Changing a minibinder against a GNAT family acetyltransferase, one variant at a time

The target is an acetyltransferase (GNAT) family protein from Asanoa, possibly a single domain of it: MLALSDVLGGERAAFYRRRMKHQGTVRTAWEGNDLVGVVYVTWEPALEASVRENLPGVPLVHKLHVVPQCRGRGWGAELVRDAENLEEVQLAGTLAAGVDLDNEAAVGFWERLGYREWEYGVVETVKELDKPDGTLEIVPDKCRIFSKVFDSASRA

The starting binder: MEFDFDELLEILAKMAEAAYNGDEEKFEELFEKLAEYLKEGSSGYMQVTIINKKYKFVVRYDNENGELYAAIEERKRKR

Computed backbone of the complex, before any changes:
Amino acid sequence: MLALSDVLGGERAAFYRRRMKHQGTVRTAWEGNDLVGVVYVTWEPALEASVRENLPGVPLVHKLHVVPQCRGRGWGAELVRDAENLEEVQLAGTLAAGVDLDNEAAVGFWERLGYREWEYGVVETVKELDKPDGTLEIVPDKCRIFSKVFDSASRA
Amino acid sequence: MEFDFDELLEILAKMAEAAYNGDEEKFEELFEKLAEYLKEGSSGYMQVTIINKKYKFVVRYDNENGELYAAIEERKRKR
């Protein structure tokens, strides 16, 4: 089994190591013994005030990734669909994700899954940079918010 | 509190395979190993799921009540 940093890259591996001990769930996709995709879903309040205000109690998707050699096989959609079926997401009735500015491929991906960009514009956020000396730097960033509404109250 | 995520994922993947194959002896061995590993790491909470074409295998750990939960669900894939 390949080391996590070889599969995901050092920064993404570090992100997931930190999240293994937080309130949320790590979902992993596999082909045989090969890790091919990851996603983190959390129920903690959003760090961004506008997200907390306009999407209160909405679970958030972070760091969805499928290894390059396995793209085009539906794993990204599988991981999102798996996240959508989480009990916490169904109870909230909505799932949201942040998308980097100028990342039109990601926009297309989310739109094909029924997600729509929210009406409140670009959000100021932060990103975590793992520095070569092992310390964590928090720097300003911006993102677009996409969400999908479900009717979790129907026949549950 | 830091622990080896690569080792954790390896344990979980082997547990999932044992559960899927009905290898109860191997599953119990790995379950005990995982329990010791998580108690040593002082983790407060963990939830990790293994998803492949055949099954979903979930592990959840909550240190406050000392509960370690594992379950497997076989999948039916549609085209």

All structures and outcomes here were computed rather than measured, so the predicted effects on binding may be mistaken.

The first variant, I51E, gave a large predicted loss. In the starting design, the binder's I51 sat on its first strand, making backbone hydrogen bonds with target T28 and W30 while its side chain rested against target D82. The variant could not be placed confidently on the target, but a likely explanation is that glutamate brought a negative charge up against that aspartate.

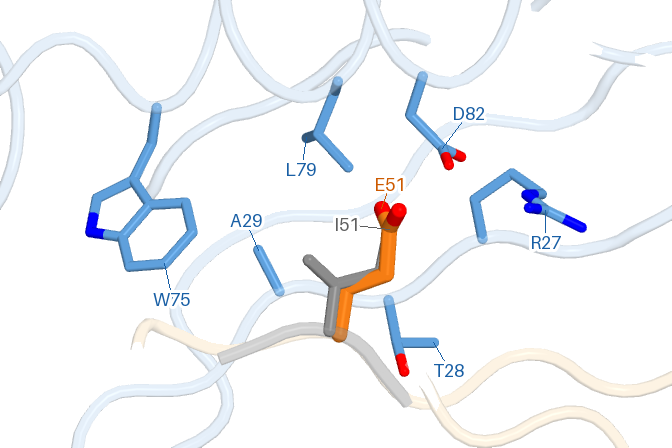
I51E laid onto the earlier design's pose near target T28, W75 and D82, with the old side chain gray, the new one orange and target residues blue. These views use one predicted model apiece and draw its polar contacts as dashes; the text counts only contacts that most of the models share.

S43A+I50F+I51L was predicted to destabilize the complex severely. Binder loop position 43 had no lasting contact as serine or alanine, and F50 met target W30 as isoleucine had. L51 kept its backbone bonds but shifted from target D82 toward W75 and E78, while binder K56 ended up near the similarly charged target R27. The damage could not be assigned to any one change.

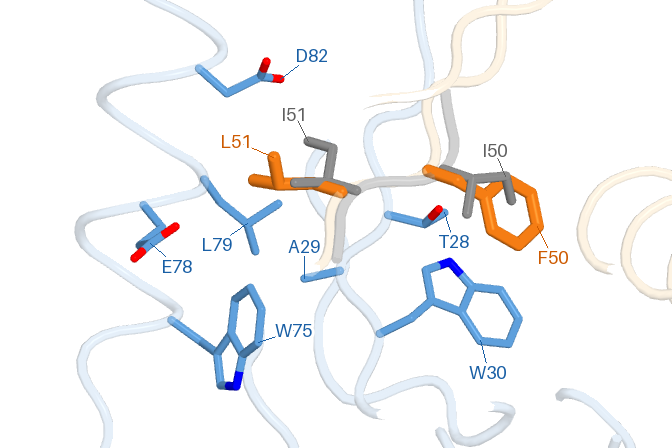
I51L and I50F beside target T28, W30, W75, E78 and D82.

F5M+S43F+V48I produced a predicted gain and became the baseline. On the binder's first helix, M5 kept the phenylalanine's contacts with target L4, Y16, R17 and M20 and also reached target A13, perhaps because a flexible chain fitted that surface better. F43 lay against target K21, whose long hydrocarbon stem can suit an aromatic ring, and strand residue I48 stayed on target M20. Binder L9 picked up target L4 and G41 formed a backbone hydrogen bond to K21, although binder M46 largely left M20. The three changes shared the credit.

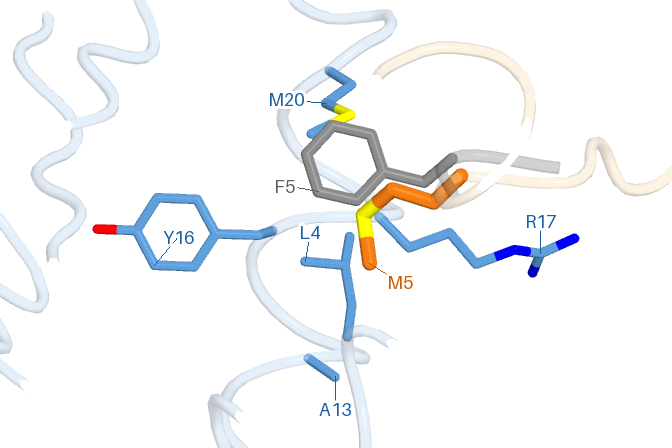
F5M among target L4, A13, Y16, R17 and M20.

With F3A+F43L+I51D, predicted binding fell sharply. Binder F3, in the opening loop, had covered target R17, M20 and K21, and F43 had also leaned on K21. The variant removed both rings and again placed an acid near target D82. Any of these could have hurt, and the model found no reliable binding arrangement to inspect.

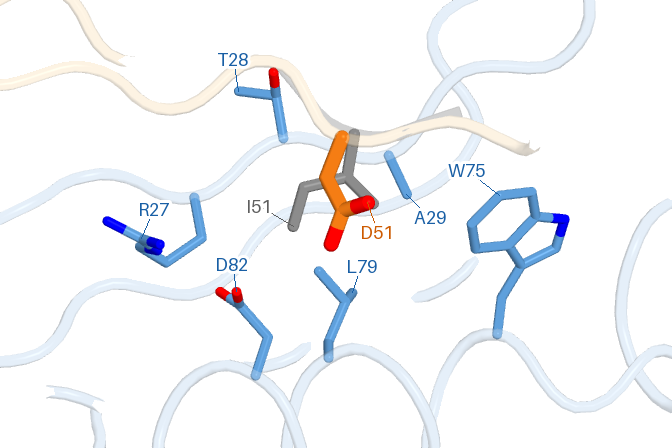
I51D laid onto the earlier design's pose near target T28, W75 and D82.

F3D+L8W+Q47L also led to a large predicted loss, leaving the binder's position uncertain. Aspartate replaced the nonpolar F3 ring, and tryptophan added bulk at helix position 8, where leucine had only grazed target M20. On the binder's strand, leucine could not reproduce the side-chain hydrogen bond from Q47 to target T25. Their separate costs remained unknown.

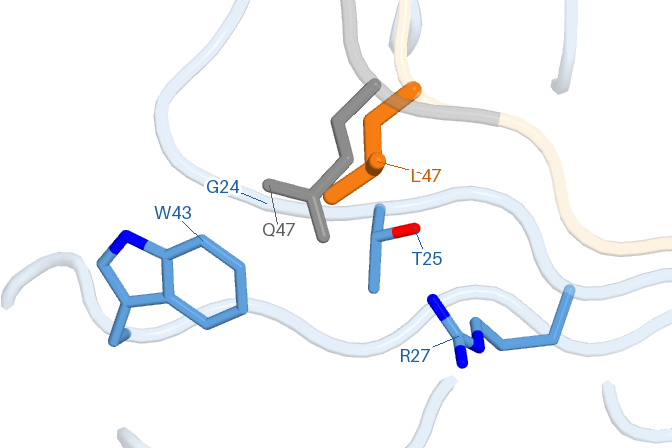
Q47L near target G24, T25, R27 and W43.

D6Q+E10Q+I50L was predicted to diminish binding. Binder D6 had touched target A3 and L4 and hydrogen-bonded to the L4 backbone, as a short carboxylate can do with an exposed amide. Q6 kept only the side-on contact with L4. Q10 rested on target M1 and L50 stayed on target W30. Despite some new contacts elsewhere, binder F3 lost target K21 and M5 lost target L4 and R17, suggesting that the start of the helix sat less well.

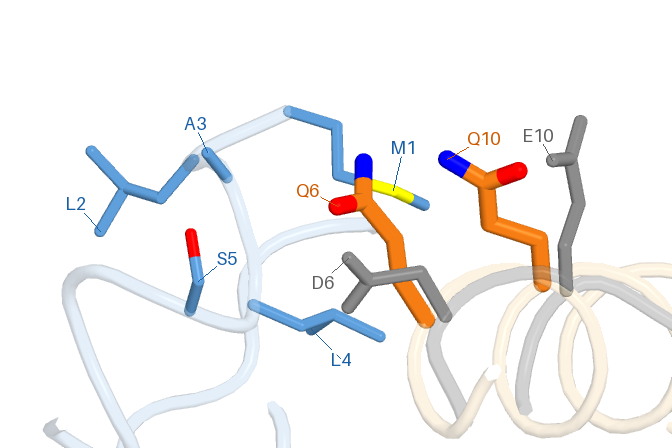
D6Q and E10Q beside target M1, A3 and L4.

I51L alone made no appreciable predicted difference, so the baseline stayed. As before, leucine kept the backbone bonds and turned toward target W75 and E78, and binder K56 approached target R27. Since those shifts were tolerated here, the earlier S43A+I50F+I51L loss more probably involved I50F or S43A, although the baseline had changed in between.

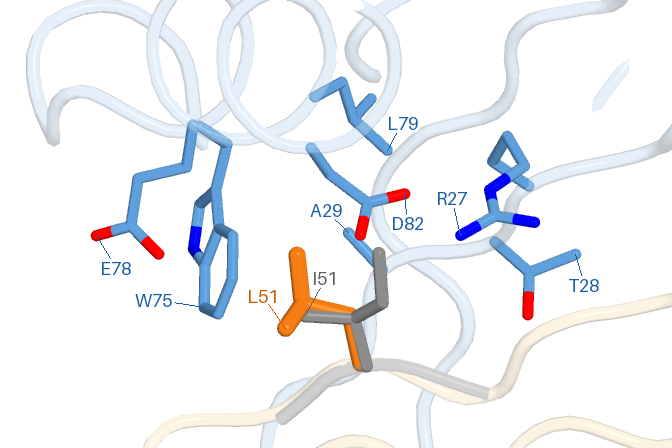
I51L among target T28, W75, E78 and D82.

A large predicted loss followed D6L+L9F+S42W. Leucine at binder position 6 touched only target A3 and gave up the bond to the L4 backbone. Binder L9 had nestled among target L4, M20 and W30, whereas F9 traded M20 for T28. W42 gained a firmer contact with target K21, but binder F3 lost M20 and K21, and M5 lost target Y16. The bulkier residues may have disturbed an already close fit.

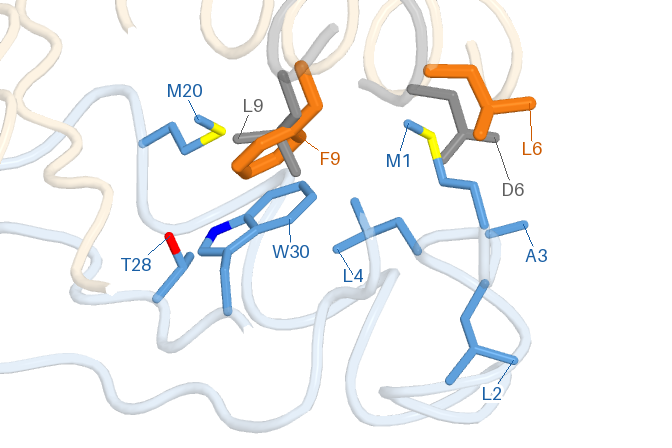
L9F and D6L near target A3, L4, M20, T28 and W30.

E2N+L9R+M46F was predicted to destabilize the complex greatly. N2 removed the charge that let binder E2 pair with target R17, and F46 enlarged a strand residue that had hardly reached target M20. R9 put a charge where leucine had met nonpolar target side chains. That seemed the likeliest problem, though no dependable structure emerged to confirm it.

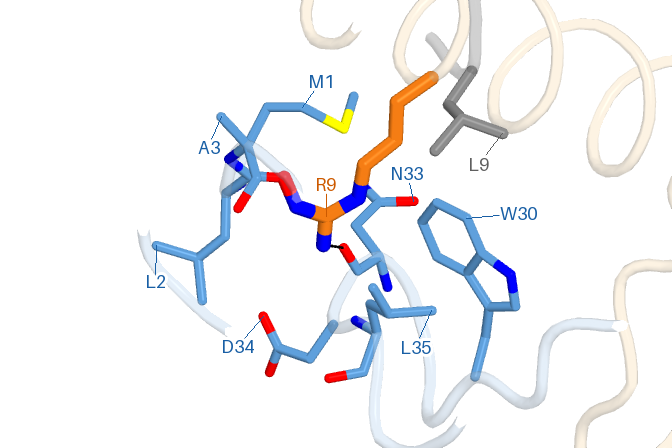
L9R near target M1, L2, A3 and W30.

M46G+Q47H+T49A left predicted binding about level and was not kept. All three lay on the binder's first strand. G46 only brushed target G24, while H47 hydrogen-bonded to target T25, R27 and E88 and touched target W43. A49 lost the threonine's hydrogen bond to R27 but retained its backbone bonds with target V26 and T28. The strand seemed to depend more on backbone pairing than on these side chains, though gains and losses could have cancelled.

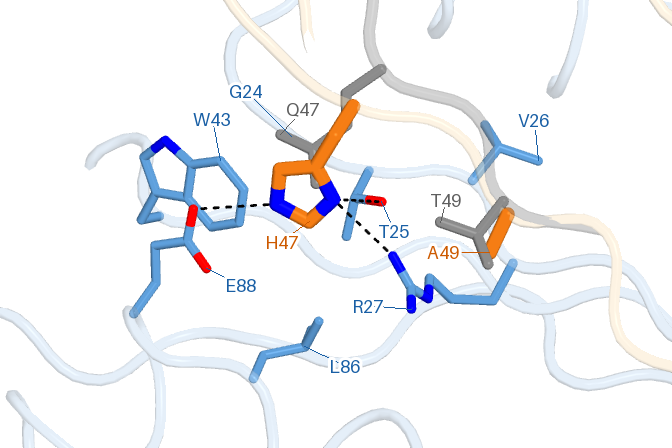
Q47H and T49A beside target T25, V26, R27, W43 and E88.

A13L was predicted to boost binding and was carried into the baseline. The binder's alanine, on the first helix, had made no consistent contact, whereas leucine reached target W30. As the only change, it earned the credit, probably by covering more of an indole ring already bordered by binder L9 and I50.

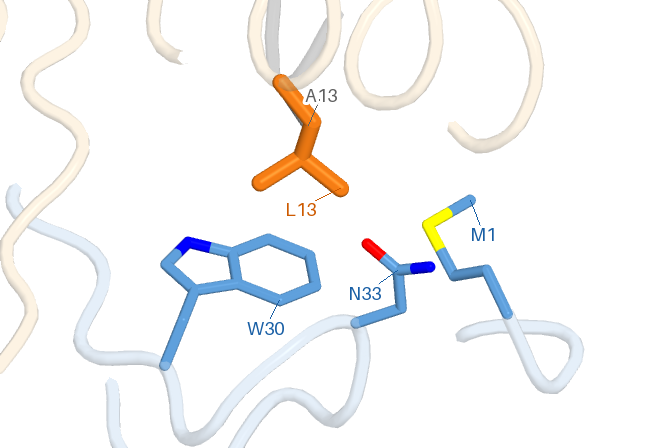
A13L near target M1, W30 and N33.

R75T brought a predicted loss. The binder's loop residue R75 had formed a salt bridge with target E78, and the short, neutral threonine made no lasting contact. The charge pair apparently contributed despite lying away from the main nonpolar patch.

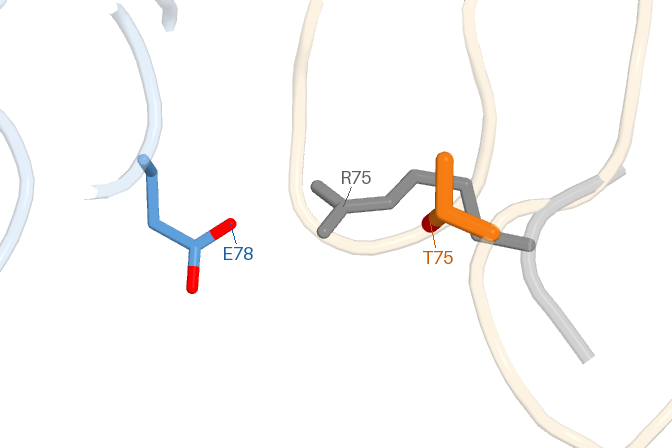
R75T opposite target E78.

F3M was predicted to diminish binding as well. Methionine held none of the ring's contacts with target R17, M20 and K21. Binder E2 also lost its salt bridge to R17, M5 lost target A13, and L9 lost M20. The broad, rigid ring seemed to steady its neighbors in a way that a flexible nonpolar chain could not.

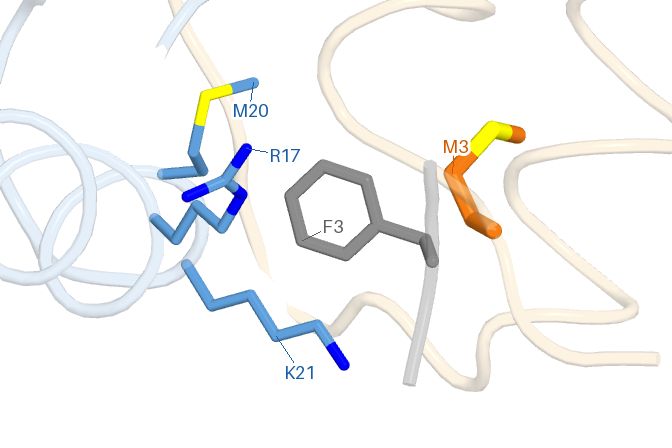
F3M beside target R17, M20 and K21.

For Q47H alone, the prediction was essentially unchanged, and glutamine stayed. Histidine preserved the contact with target T25 and the backbone pairing with V26, while binder Y45 gained a hydrogen bond to the target G24 backbone. The wider network H47 had made in the triple variant did not reappear. Either polar residue seemed acceptable here.

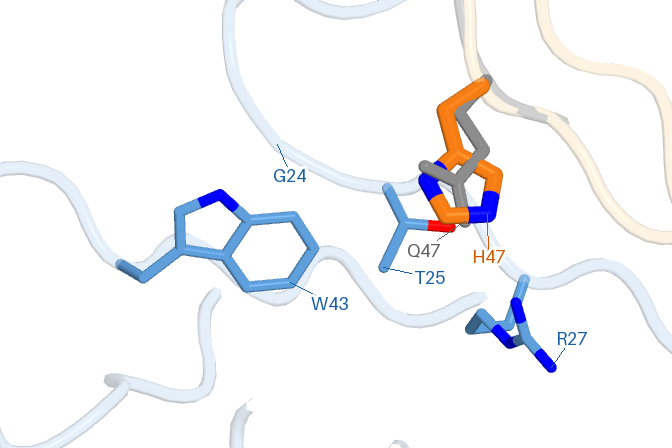
Q47H near target G24, T25, R27 and W43.

A35H+T49A+K53R came out as a predicted tie and was set aside. Position 35, on the binder's second helix, stayed clear of the target, and A49 again kept the backbone pairing without the hydrogen bond to target R27. In a binder loop, K53 had skimmed target W75; R53 lay against it, formed a salt bridge with target E31 and bonded to the target R73 backbone. Meanwhile binder L9 lost target L4 and M20, so the new contacts may have been offset.

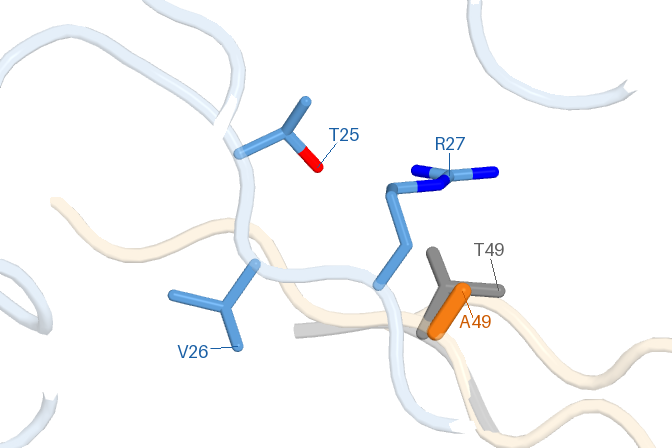
T49A alongside target T25, V26 and R27.

E10S had no clear predicted effect and was not adopted. Glutamate and serine at this binder helix position both only just reached target M1, so there was probably little to lose.

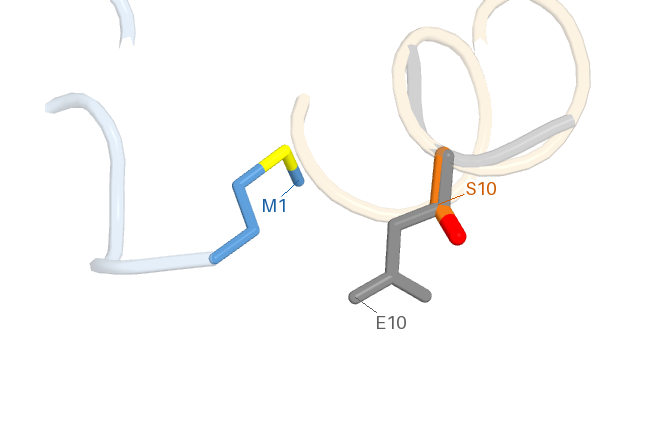
E10S next to target M1.

E2N was likewise neutral in the prediction, leaving the baseline in place. Binder E2 had touched target R17 and formed a salt bridge with it, and asparagine did neither. Unlike the bridge from binder R75, this one appeared dispensable, perhaps because it came from a mobile chain end. That also pointed toward L9R or M46F as the source of the E2N+L9R+M46F loss.

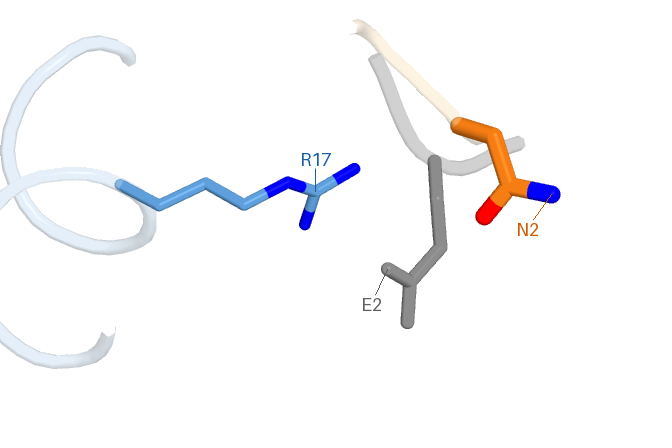
E2N opposite target R17.

L13Y caused a large predicted loss. The binder's tyrosine still touched target W30, added target M1, G32 and N33, and hydrogen-bonded to the G32 backbone. However, binder L9 lost target M20 and W30, and M5 lost target A13. Leucine had apparently filled the available room, while the larger ring won peripheral contacts by unseating central ones.

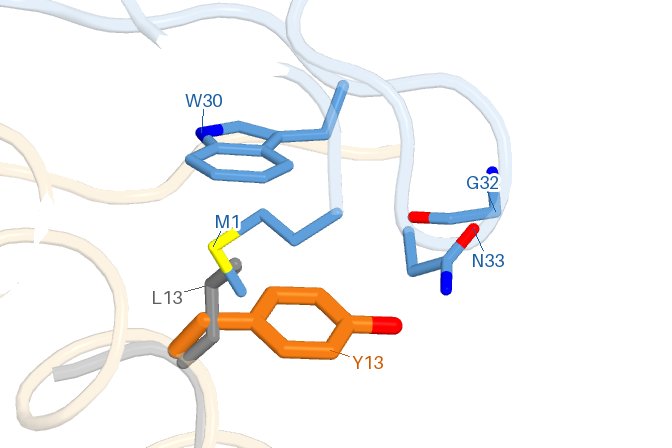
L13Y among target M1, W30, G32 and N33.

L8A was predicted to destabilize the complex substantially. Binder L8 had made only a glancing contact with target M20, too little to explain the result directly. With alanine, however, binder F3 lost target R17 and K21, and M5 lost target A13. Leucine may have supported the binder's own fold and held those residues in place.

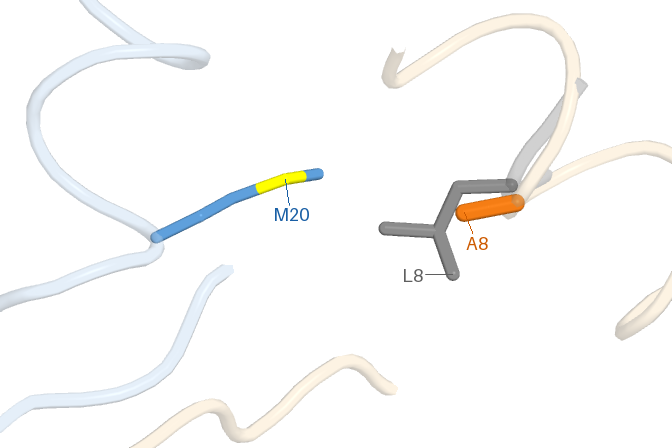
L8A near target M20.

The best design overall carried F5M+A13L+S43F+V48I and showed a large predicted gain over the start, with a confidently modelled interface: MEFDMDELLEILLKMAEAAYNGDEEKFEELFEKLAEYLKEGSFGYMQITIINKKYKFVVRYDNENGELYAAIEERKRKR

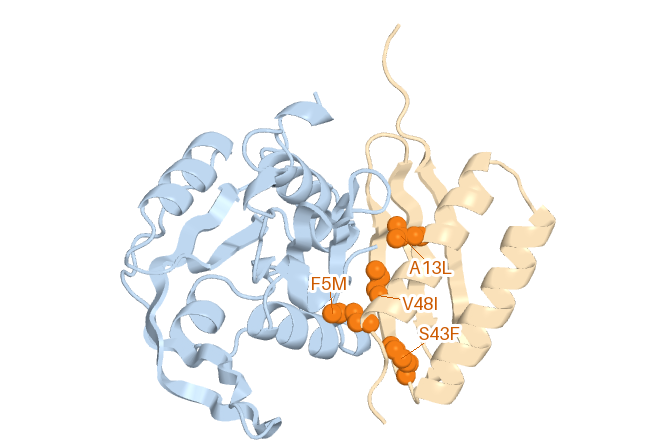
The whole final complex, with the target pale blue, the binder pale orange and side chains that differ from the start as orange spheres.

The predictions favored a binder that paired a strand with target V26, T28 and W30 while covering the surface formed by target L4, Y16, R17, M20, K21 and W30. Along that strand, binder positions 47, 49 and 51 supplied the backbone bonds. Position 47 accepted glutamine or histidine, and 49 tolerated alanine in combinations. Position 51 suited isoleucine or leucine, with acids near target D82 best avoided. Isoleucine at 50 was never improved upon.

On the nonpolar surface, the predictions favored phenylalanine at binder position 3, leucine at 8 as a likely support, and leucine at 13, where alanine seemed too small and tyrosine too large. M5, F43 and I48 were favored as a group. Leucine at 9 and the backbone-binding aspartate at 6 looked worth keeping, though they were only replaced in combinations. Among the other charges, binder R75 opposite target E78 mattered in the predictions, while E2 and E10 were expendable. Above all, the predictions disfavored extra bulk that bought contacts at the rim while loosening the hold of binder F3, M5 and L9.